# A helical minibinder against an actinomycete monooxygenase

## The starting design

The target was a monooxygenase from Actinomycetes, possibly a single domain of it: MTLLQVNYERALPHDDEEQATALRHAAQAISGLPGLIWKIWLYDDDAHVAGGLYLFDSEANARRWGDGPMETALGSHPGIGRIDKRYFAVDAELSAVTGAQPTLAPAPLAARSGGS

The starting design was a 94-residue minibinder: SSEEQEELLRLLLASFDDEESFEIFIRFVSERYGSKRSKRTARKAREAIEKMRRNLESLEDPTYREVTLASFIALFLVYIGRLLDDDDDDDDDD

Modelled complex:
């Protein structure tokens, strides 16, 4: 499993209504990324920083999103400043001890096709 | 409104394959977000969309193209209306 950490400068606060609506649509699209297990969305309005932690089933899937598509989606906006990204391998054993289960297990393909 | 953003999303998606649709989108943005800054707003919007078009051409996987485009458009509509109204006109040539 690979964690992609993304931080970027963002002028609007997290609870701006139009931005929140727009980000919900982006989140729906992001939920369909190949190999994405989950994403935790992060903000620090005082520092004008937003970002997220993406957990992918593999480094290859993390890099397919992070090394082009993600930077394109964010970096073309006039309101987005510096983008910082970093890839981490996940220590699954230690993470499980501190309660990161079952969210670190890859989702079965059958479960995703089951719908509701 | 979120309904207007969804309409702009559909129009912007069409504009990636059709220059007439792109010009309709730019006109709508210019009229919606400011008459006095419409030329600067349209220029920055065109630059962002042209950059996105080029980058999307390099993405062969339709899933990544769709997610990239949806994420871009969603934030672009918010930011072009809110942040491009700043006084940046004096920042001409380097």
């Amino acid at each position: 499993m690979t964690l992609l950490q993304v931080n970027y400068e963002r002028a609007l606060p997290h609870d701006d209504e139009e931005q929140a609506t727009a980000l919900r649509h982006a989140a729906q699209a992001i939920s369909g990324l190949p190999g994405l297990i989950w994403k935790i969305w992060l903000y620090d309005d005082d520092a004008h920083v937003a970002g997220g932690l993406y957990l992918f089933d593999s480094e290859a899937n993390a890099r397919r999103w992070g090394d082009g598509p993600m930077e394109t989606a964010l970096g073309s906006h006039p309101g987005i400043g510096r983008i910082d990204k970093r890839y981490f391998a996940v220590d699954a054993e230690l993470s499980a001890v501190t309660g990161a289960q079952p969210t670190l297990a890859p989702a079965p393909l059958a479960a995703r096709s089951g719908g509701s | 409104s979120s309904e207007e953003q969804e309409e702009l999303l559909r129009l912007l998606l069409a504009s990636f394959d059709d220059e007439e649709s792109f010009e309709i989108f730019i006109r709508f943005v210019s009229e919606r977000y400011g008459s006095k800054r419409s030329k600067r707003t349209a220029r920055k919007a065109r630059e962002a969309i042209e950059k996105m078009r080029r980058n999307l051409e390099s993405l062969e996987d339709p899933t990544y193209r769709e997610v990239t485009l949806a994420s871009f458009i969603a934030l672009f509509l918010v930011y072009i209306g809110r942040l491009l109204d700043d006084d940046d006109d004096d920042d001409d040539d380097d």

Binder helix 4 supplied most of the interface. Its early turns lay against target A29, I30, L33, P34 and W65, its middle passed target L23 and H77, and its end reached target L12, E18 and Q19. Helix 3 and the following loop rested on target T72 and P69. All structures and binding effects here were inferred by computation, and none was observed experimentally.

## Helix 4 near target H77

The first design was K51G+A70L+F72H+F76H. K51 had grazed target G75 and S76, and A70 target A29. Both phenylalanines had lain against target H77 and made backbone hydrogen bonds to it, with F72 also covering target S76. The model indicated impaired binding, and it could not place the binder reliably. Polar histidines may have been poor substitutes for phenyl rings, though glycine could also have loosened helix 3.

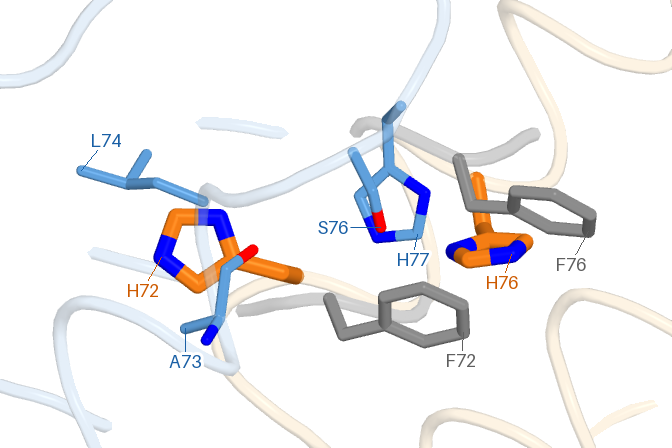
F72H and F76H near target S76 and H77, with old side chains gray, new ones orange and target residues blue. Only one of the repeated predictions is pictured each time, with dashes for its possible hydrogen bonds; only those that persist from model to model count as bonds in the text.

L75A shortened a leucine that had sat against target L23 and H77. The variant was expected to bind more weakly than the best design so far, still the starting one. No dependable pose emerged, but alanine probably left a gap in this hydrophobic contact.

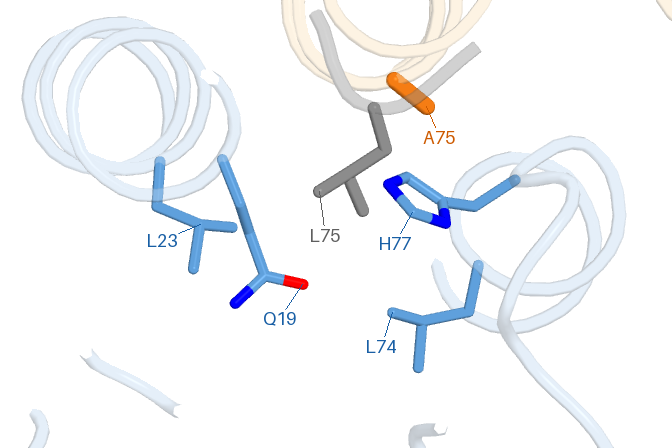
L75A near target L23, L74 and H77.

F72Y added a hydroxyl to the ring beside target S76 and H77. All told, the variant was predicted to bind far more weakly. Its placement was uncertain, but so large a cost suggested that the ring's tip had no room, or no partner, for a polar group.

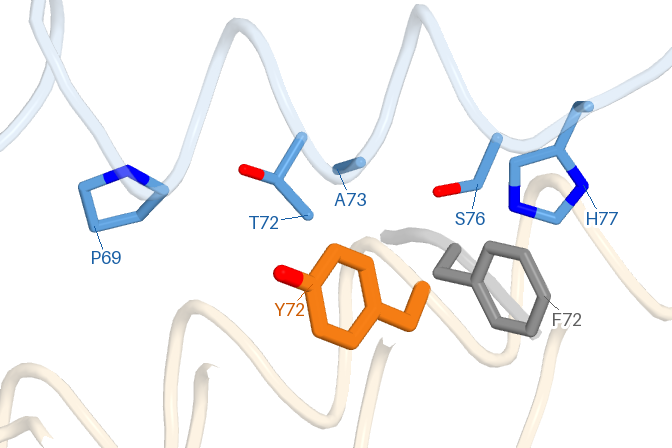
F72Y among target T72, A73, S76 and H77.

## The ends of helix 4

Next came E6S+N55Q+V78Y+L83H. E6 had held no regular contact, N55 had hydrogen-bonded to target T72, V78 had met target E18 and Q19, and L83 had met target A11 and G79. In the model, this design seemed to bind less strongly than the best so far. With no settled pose, the loss could not be traced to one swap.

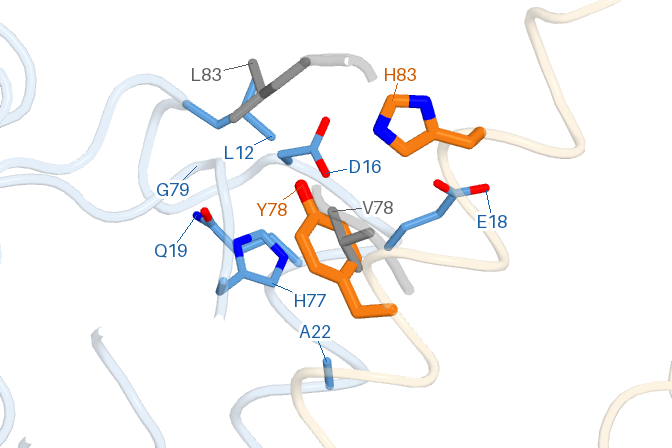
V78Y and L83H near target L12, E18, Q19 and G79.

In Q5L+E31G+V67I+R82K, Q5 had brushed target E18 and T21, while E31 had been clear of the interface. V67 had nestled among target A29, I30, L33 and W65, and R82 had formed salt bridges with target D16 and E18. Predicted affinity stayed about the same, and the starting design was retained. I67 kept the same neighbors, while K82 kept both salt bridges and reached target L12. Both swaps preserved the chemistry, which probably explained the tolerance. L5 and G31 held no contact.

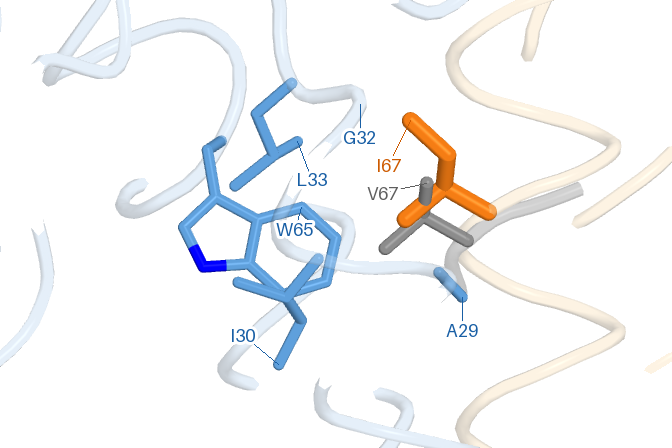
V67I beside target A29, I30, L33 and W65.

L59I+V78Y changed the loop leucine resting on target P69 and the valine beside target E18 and Q19. With these swaps, the binder was predicted to outbind the best design so far, and both were carried forward. I59 stayed on target P69, and Y78 lay against target L12 and Q19. Binder Q5 gained contacts with target E17 and E18, while R82 lost its bridge to target D16. The ring's longer reach may have helped, although V78Y was never tested alone and had also appeared in a losing combination.

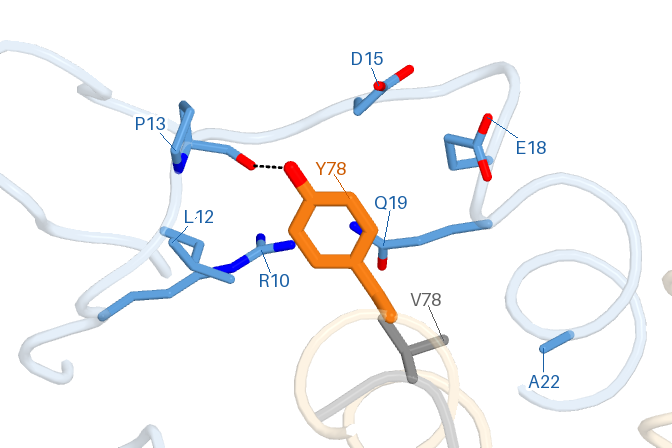
V78Y near target L12, E18, Q19 and A22.

## Helices 1 and 3 at the rim

S2A+Q5N+E6S+A70Q mostly altered helix 1. S2 and E6 had skimmed target T21, Q5 had hydrogen-bonded to target E17 and T21 and touched E18, and A70 had lightly met target H25, A26 and A29. The computed result was impaired binding. N5 only grazed target T21, and A2 and S6 lost contact. Shorter side chains probably cost helix 1 its reach, which neither Q70's contact with target A29 nor R82's restored bridge to target D16 offset.

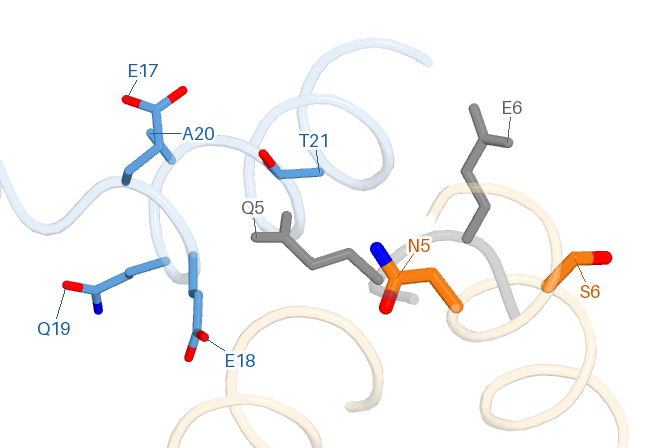
Q5N and E6S near target E17, E18 and T21.

The next design was L9E+L13A+F76L+R82K. L9 had leaned on target H25 and L13 had brushed it, F76 had sat against target H77, and R82 no longer held a regular contact. The variant was expected to bind more strongly than the best design so far, and it took over that role.

E9 hydrogen-bonded to target H25, while A13 stood clear. L76 kept the backbone bond to target H77 and settled against target P78, and K82 touched target L12 and paired with target E18. In helix 3, A48 reached target P78 and K51 engaged target G75 and S76, although Q5 and N55 lost some contacts. Better polar pairing and a closer helix 3 were both plausible reasons, but no swap was isolated.

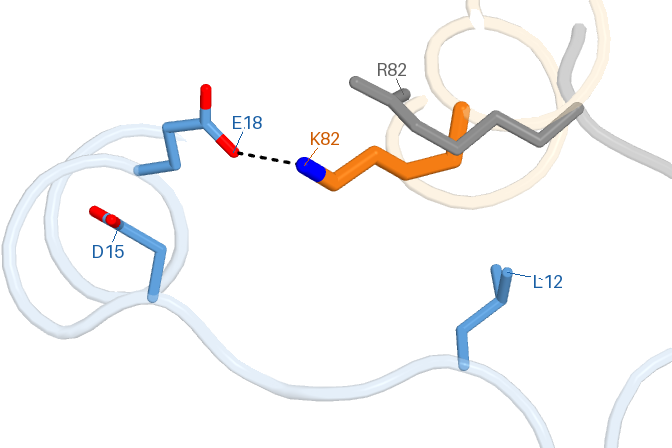
R82K near target L12, D15 and E18.

K44M replaced a helix 3 lysine that had no lasting contact with the target. Overall, the variant was predicted to bind more strongly, and the swap was kept. M44 lay against target P78. Methionine's flexible, uncharged chain suits a proline ring, and it probably enlarged the hydrophobic patch formed by binder A48 and L76.

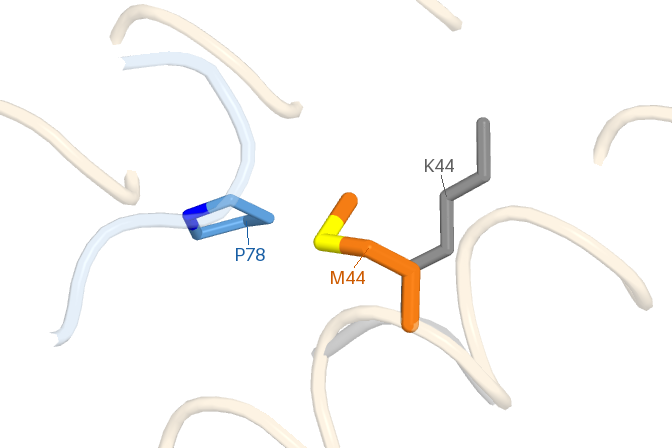
K44M beside target P78.

## Around target L33 and W65, and beyond the interface

In Q5M+E9K+Y64D+A70F, Q5 had by now drifted out of contact, E9 had hydrogen-bonded to target H25, and A70 had grazed target A26 and A29. Y64 had spread across target L33, P34, R64, W65 and P69. The modelled variant seemed to bind much less strongly than the best design so far, and it had no trustworthy pose. Losing the broad tyrosine contact was a likely cause, though the other swaps may have contributed.

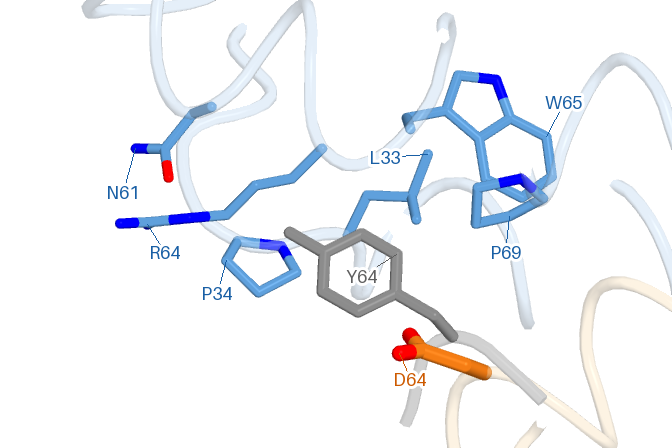
Y64D, laid onto the earlier design's pose, near target L33, P34, R64, W65 and P69.

V67R put arginine where valine had fitted among target A29, I30, L33 and W65. Predicted affinity fell sharply, and the binder could not be positioned with confidence. This nonpolar pocket had accepted isoleucine, so arginine's charge and much greater length were the probable trouble.

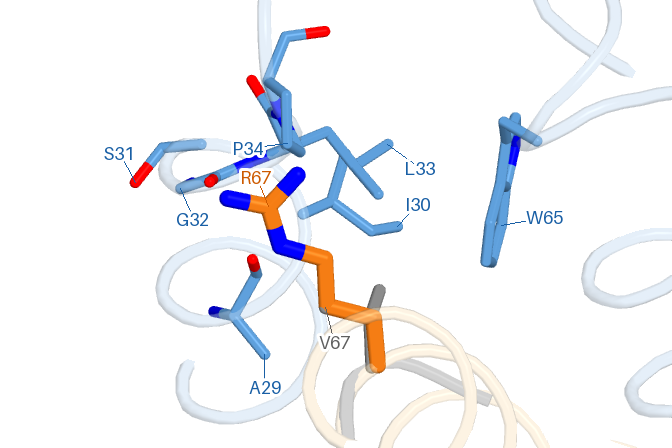
V67R, laid onto the earlier design's pose, near target A29, I30, L33 and W65.

S2I changed a serine at the start of helix 1 that held no regular target contact. With it in place, the binder was predicted to roughly match the best design so far, and the swap was not kept. I2 also stayed clear, so its added hydrophobic surface presumably had nothing to meet.

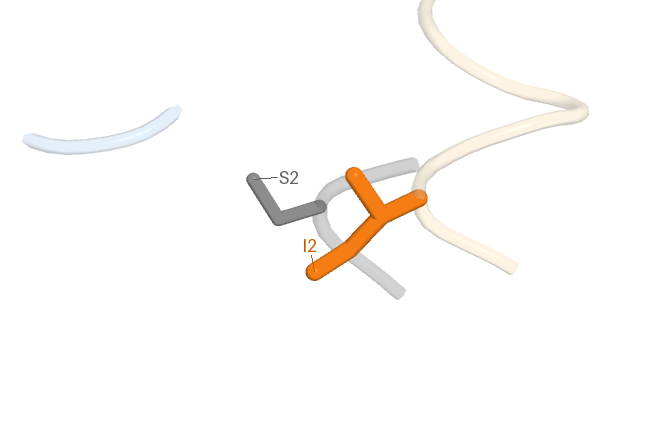
S2I, with no target residue close enough to draw.

## The later turns of helix 4

L75F+Y78F placed phenylalanine at two positions. L75 had touched target L23 and made a backbone hydrogen bond to target H77, while Y78 had lain along target E18, Q19 and A22. The model pointed to impaired binding. F75 kept leucine's contacts and extended to target W41, L74 and I80, and F78 kept tyrosine's neighbors, but binder A74 lost target L23. The larger ring at 75 may have crowded the site, or the hydroxyl at 78 may have mattered. Touching more residues did not ensure a better design.

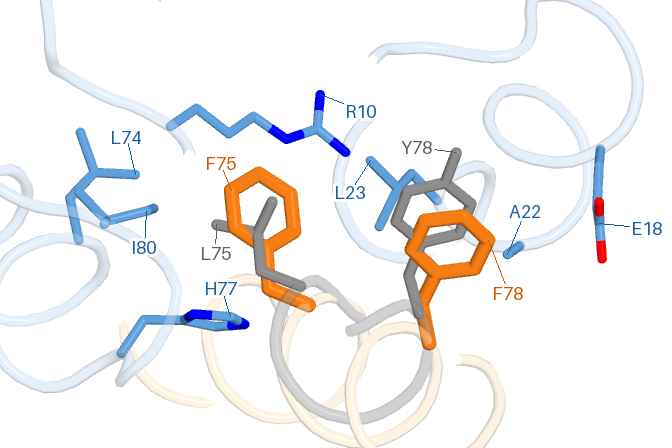
Y78F and L75F near target E18, A22, L23, H77 and I80.

G81L replaced a helix 4 glycine that had stayed off the target. The variant was expected to bind more strongly and became the best design so far. L81 made no lasting contact either, so direct contact did not explain the gain. Elsewhere, Y78 gained a hydrogen bond to target E18, and E9 settled against target H25. Leucine favors a helix more than glycine does and may have steadied this end of the binder.

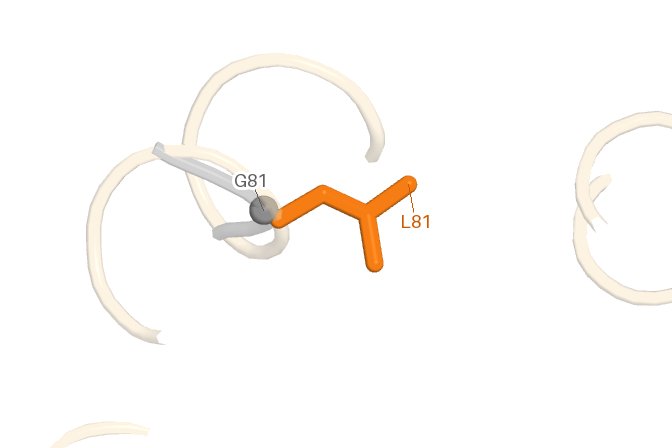
G81L, with no target residue near enough to show.

## The loop and the face of helix 4

I59S+A74K changed the isoleucine resting on target P69 and T72 and the alanine against target L23. All told, the variant was predicted to bind far more weakly, with no reliable pose. Serine probably gave up the loop's nonpolar contact, and lysine may have pushed bulk and charge against the target's leucine. The two effects could not be separated.

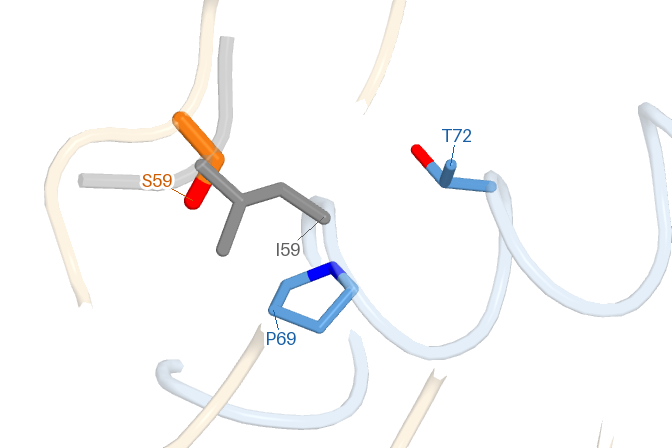
I59S, laid onto the earlier design's pose, near target P69 and T72.

In E6A+E9Q+L75I+Y79E, E6 had formed a salt bridge with target R24, and E9 had hydrogen-bonded to target H25. L75 had met target L23 and H77, and Y79 had covered target L12, H77, P78 and G79. In the model, the variant seemed to bind far less strongly than the best design so far. A6 and Q9 lost contact, I75 touched only target H77, and E79 offered just a hydrogen bond to that histidine. Binder A48 and L76 also left target P78. The loss probably reflected polar and hydrophobic contacts failing together.

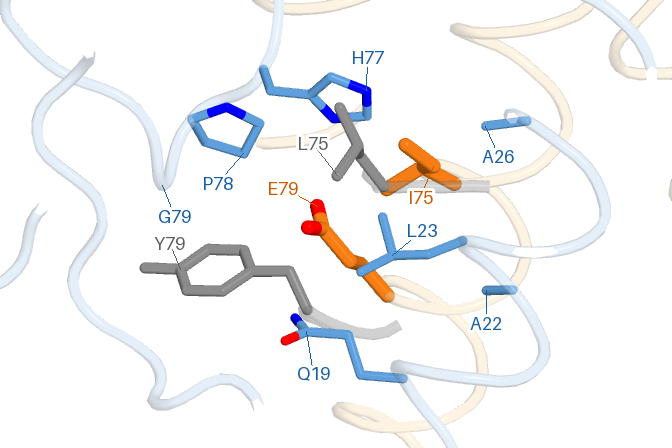
Y79E and L75I near target L23, H77, P78 and G79.

M52F+Y64D changed the helix 3 methionine on target T72 and S76 and the tyrosine spanning target L33, P34, R64, W65 and P69. Predicted affinity dropped steeply. F52 kept methionine's partners. D64 formed a salt bridge with target R64, as did binder D61, but it no longer reached target L33, P34 or W65. The new charge pairs apparently could not replace the aromatic contact.

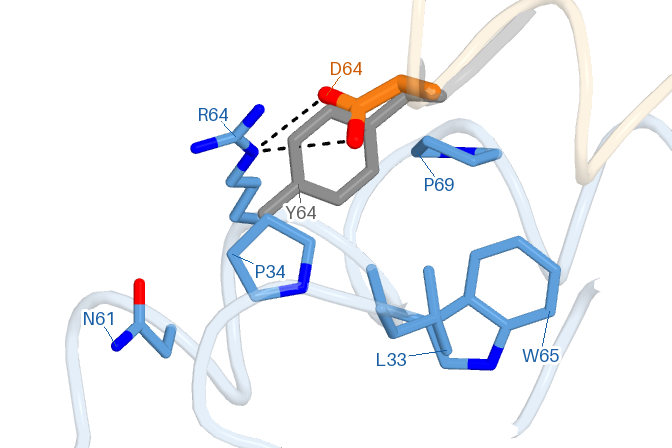
Y64D in the design with M52F, near target L33, P34, R64 and W65.

Y64D was then made alone, removing the same ring from the patch around target W65. With it in place, the binder was predicted to underperform the best design so far, though less severely than with M52F. The same salt bridges formed, while binder T63 again lost target P34 and T68 its hydrogen bond to target P69. This supported a need for the ring and suggested that M52F had added a cost, despite keeping its contacts.

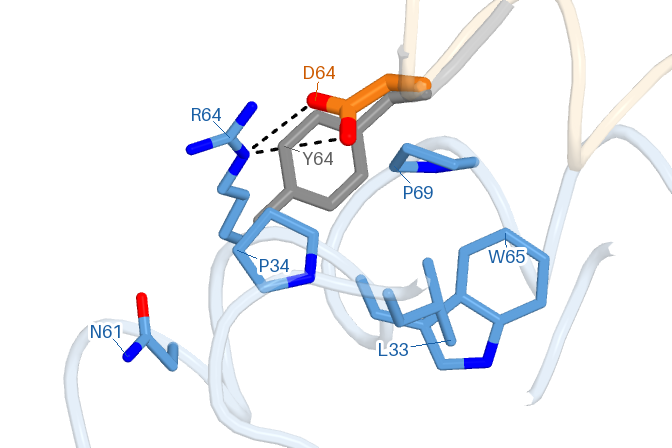
Y64D alone, near target L33, P34, R64, W65 and P69.

## What the target wants from a binder

The best design overall carried L9E+L13A+K44M+L59I+F76L+V78Y+G81L+R82K. It was predicted to bind far better than the start, with a confidently modelled interface.

Its sequence was: SSEEQEELERLLAASFDDEESFEIFIRFVSERYGSKRSKRTARMAREAIEKMRRNLESIEDPTYREVTLASFIALLLYYILKLLDDDDDDDDDD

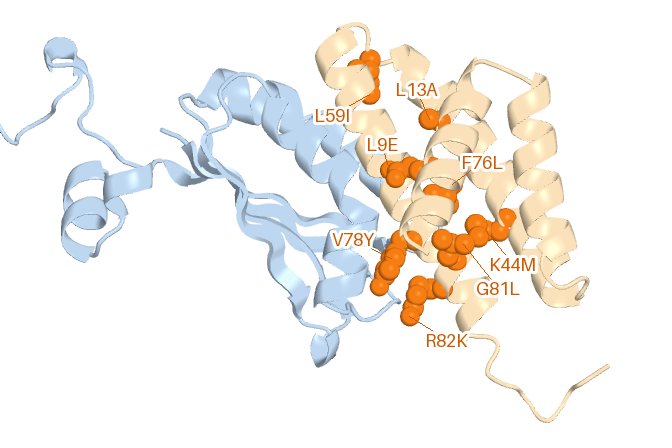
The final complex, with the target pale blue, the binder pale orange and side chains that differ from the start as orange spheres.

The predictions favored a largely hydrophobic face on helix 4. Single swaps supported the binder's aromatic Y64 over target L33 and W65, a small branched residue at 67, phenylalanine at 72 and leucine at 75. Combined swaps gave weaker support to I59 on target P69, a small residue at 74, leucine at 76 and tyrosines at 78 and 79. Methionine at 44 helped, apparently by covering target P78, and leucine was preferred to glycine at 81.

At the rim, the favored design paired binder E6 with target R24, E9 with target H25, and K82 with target E18. The predictions argued against charge at binder positions 64 and 67, even when it bought a salt bridge, against a hydroxyl on the ring at 72, and against shrinking L75.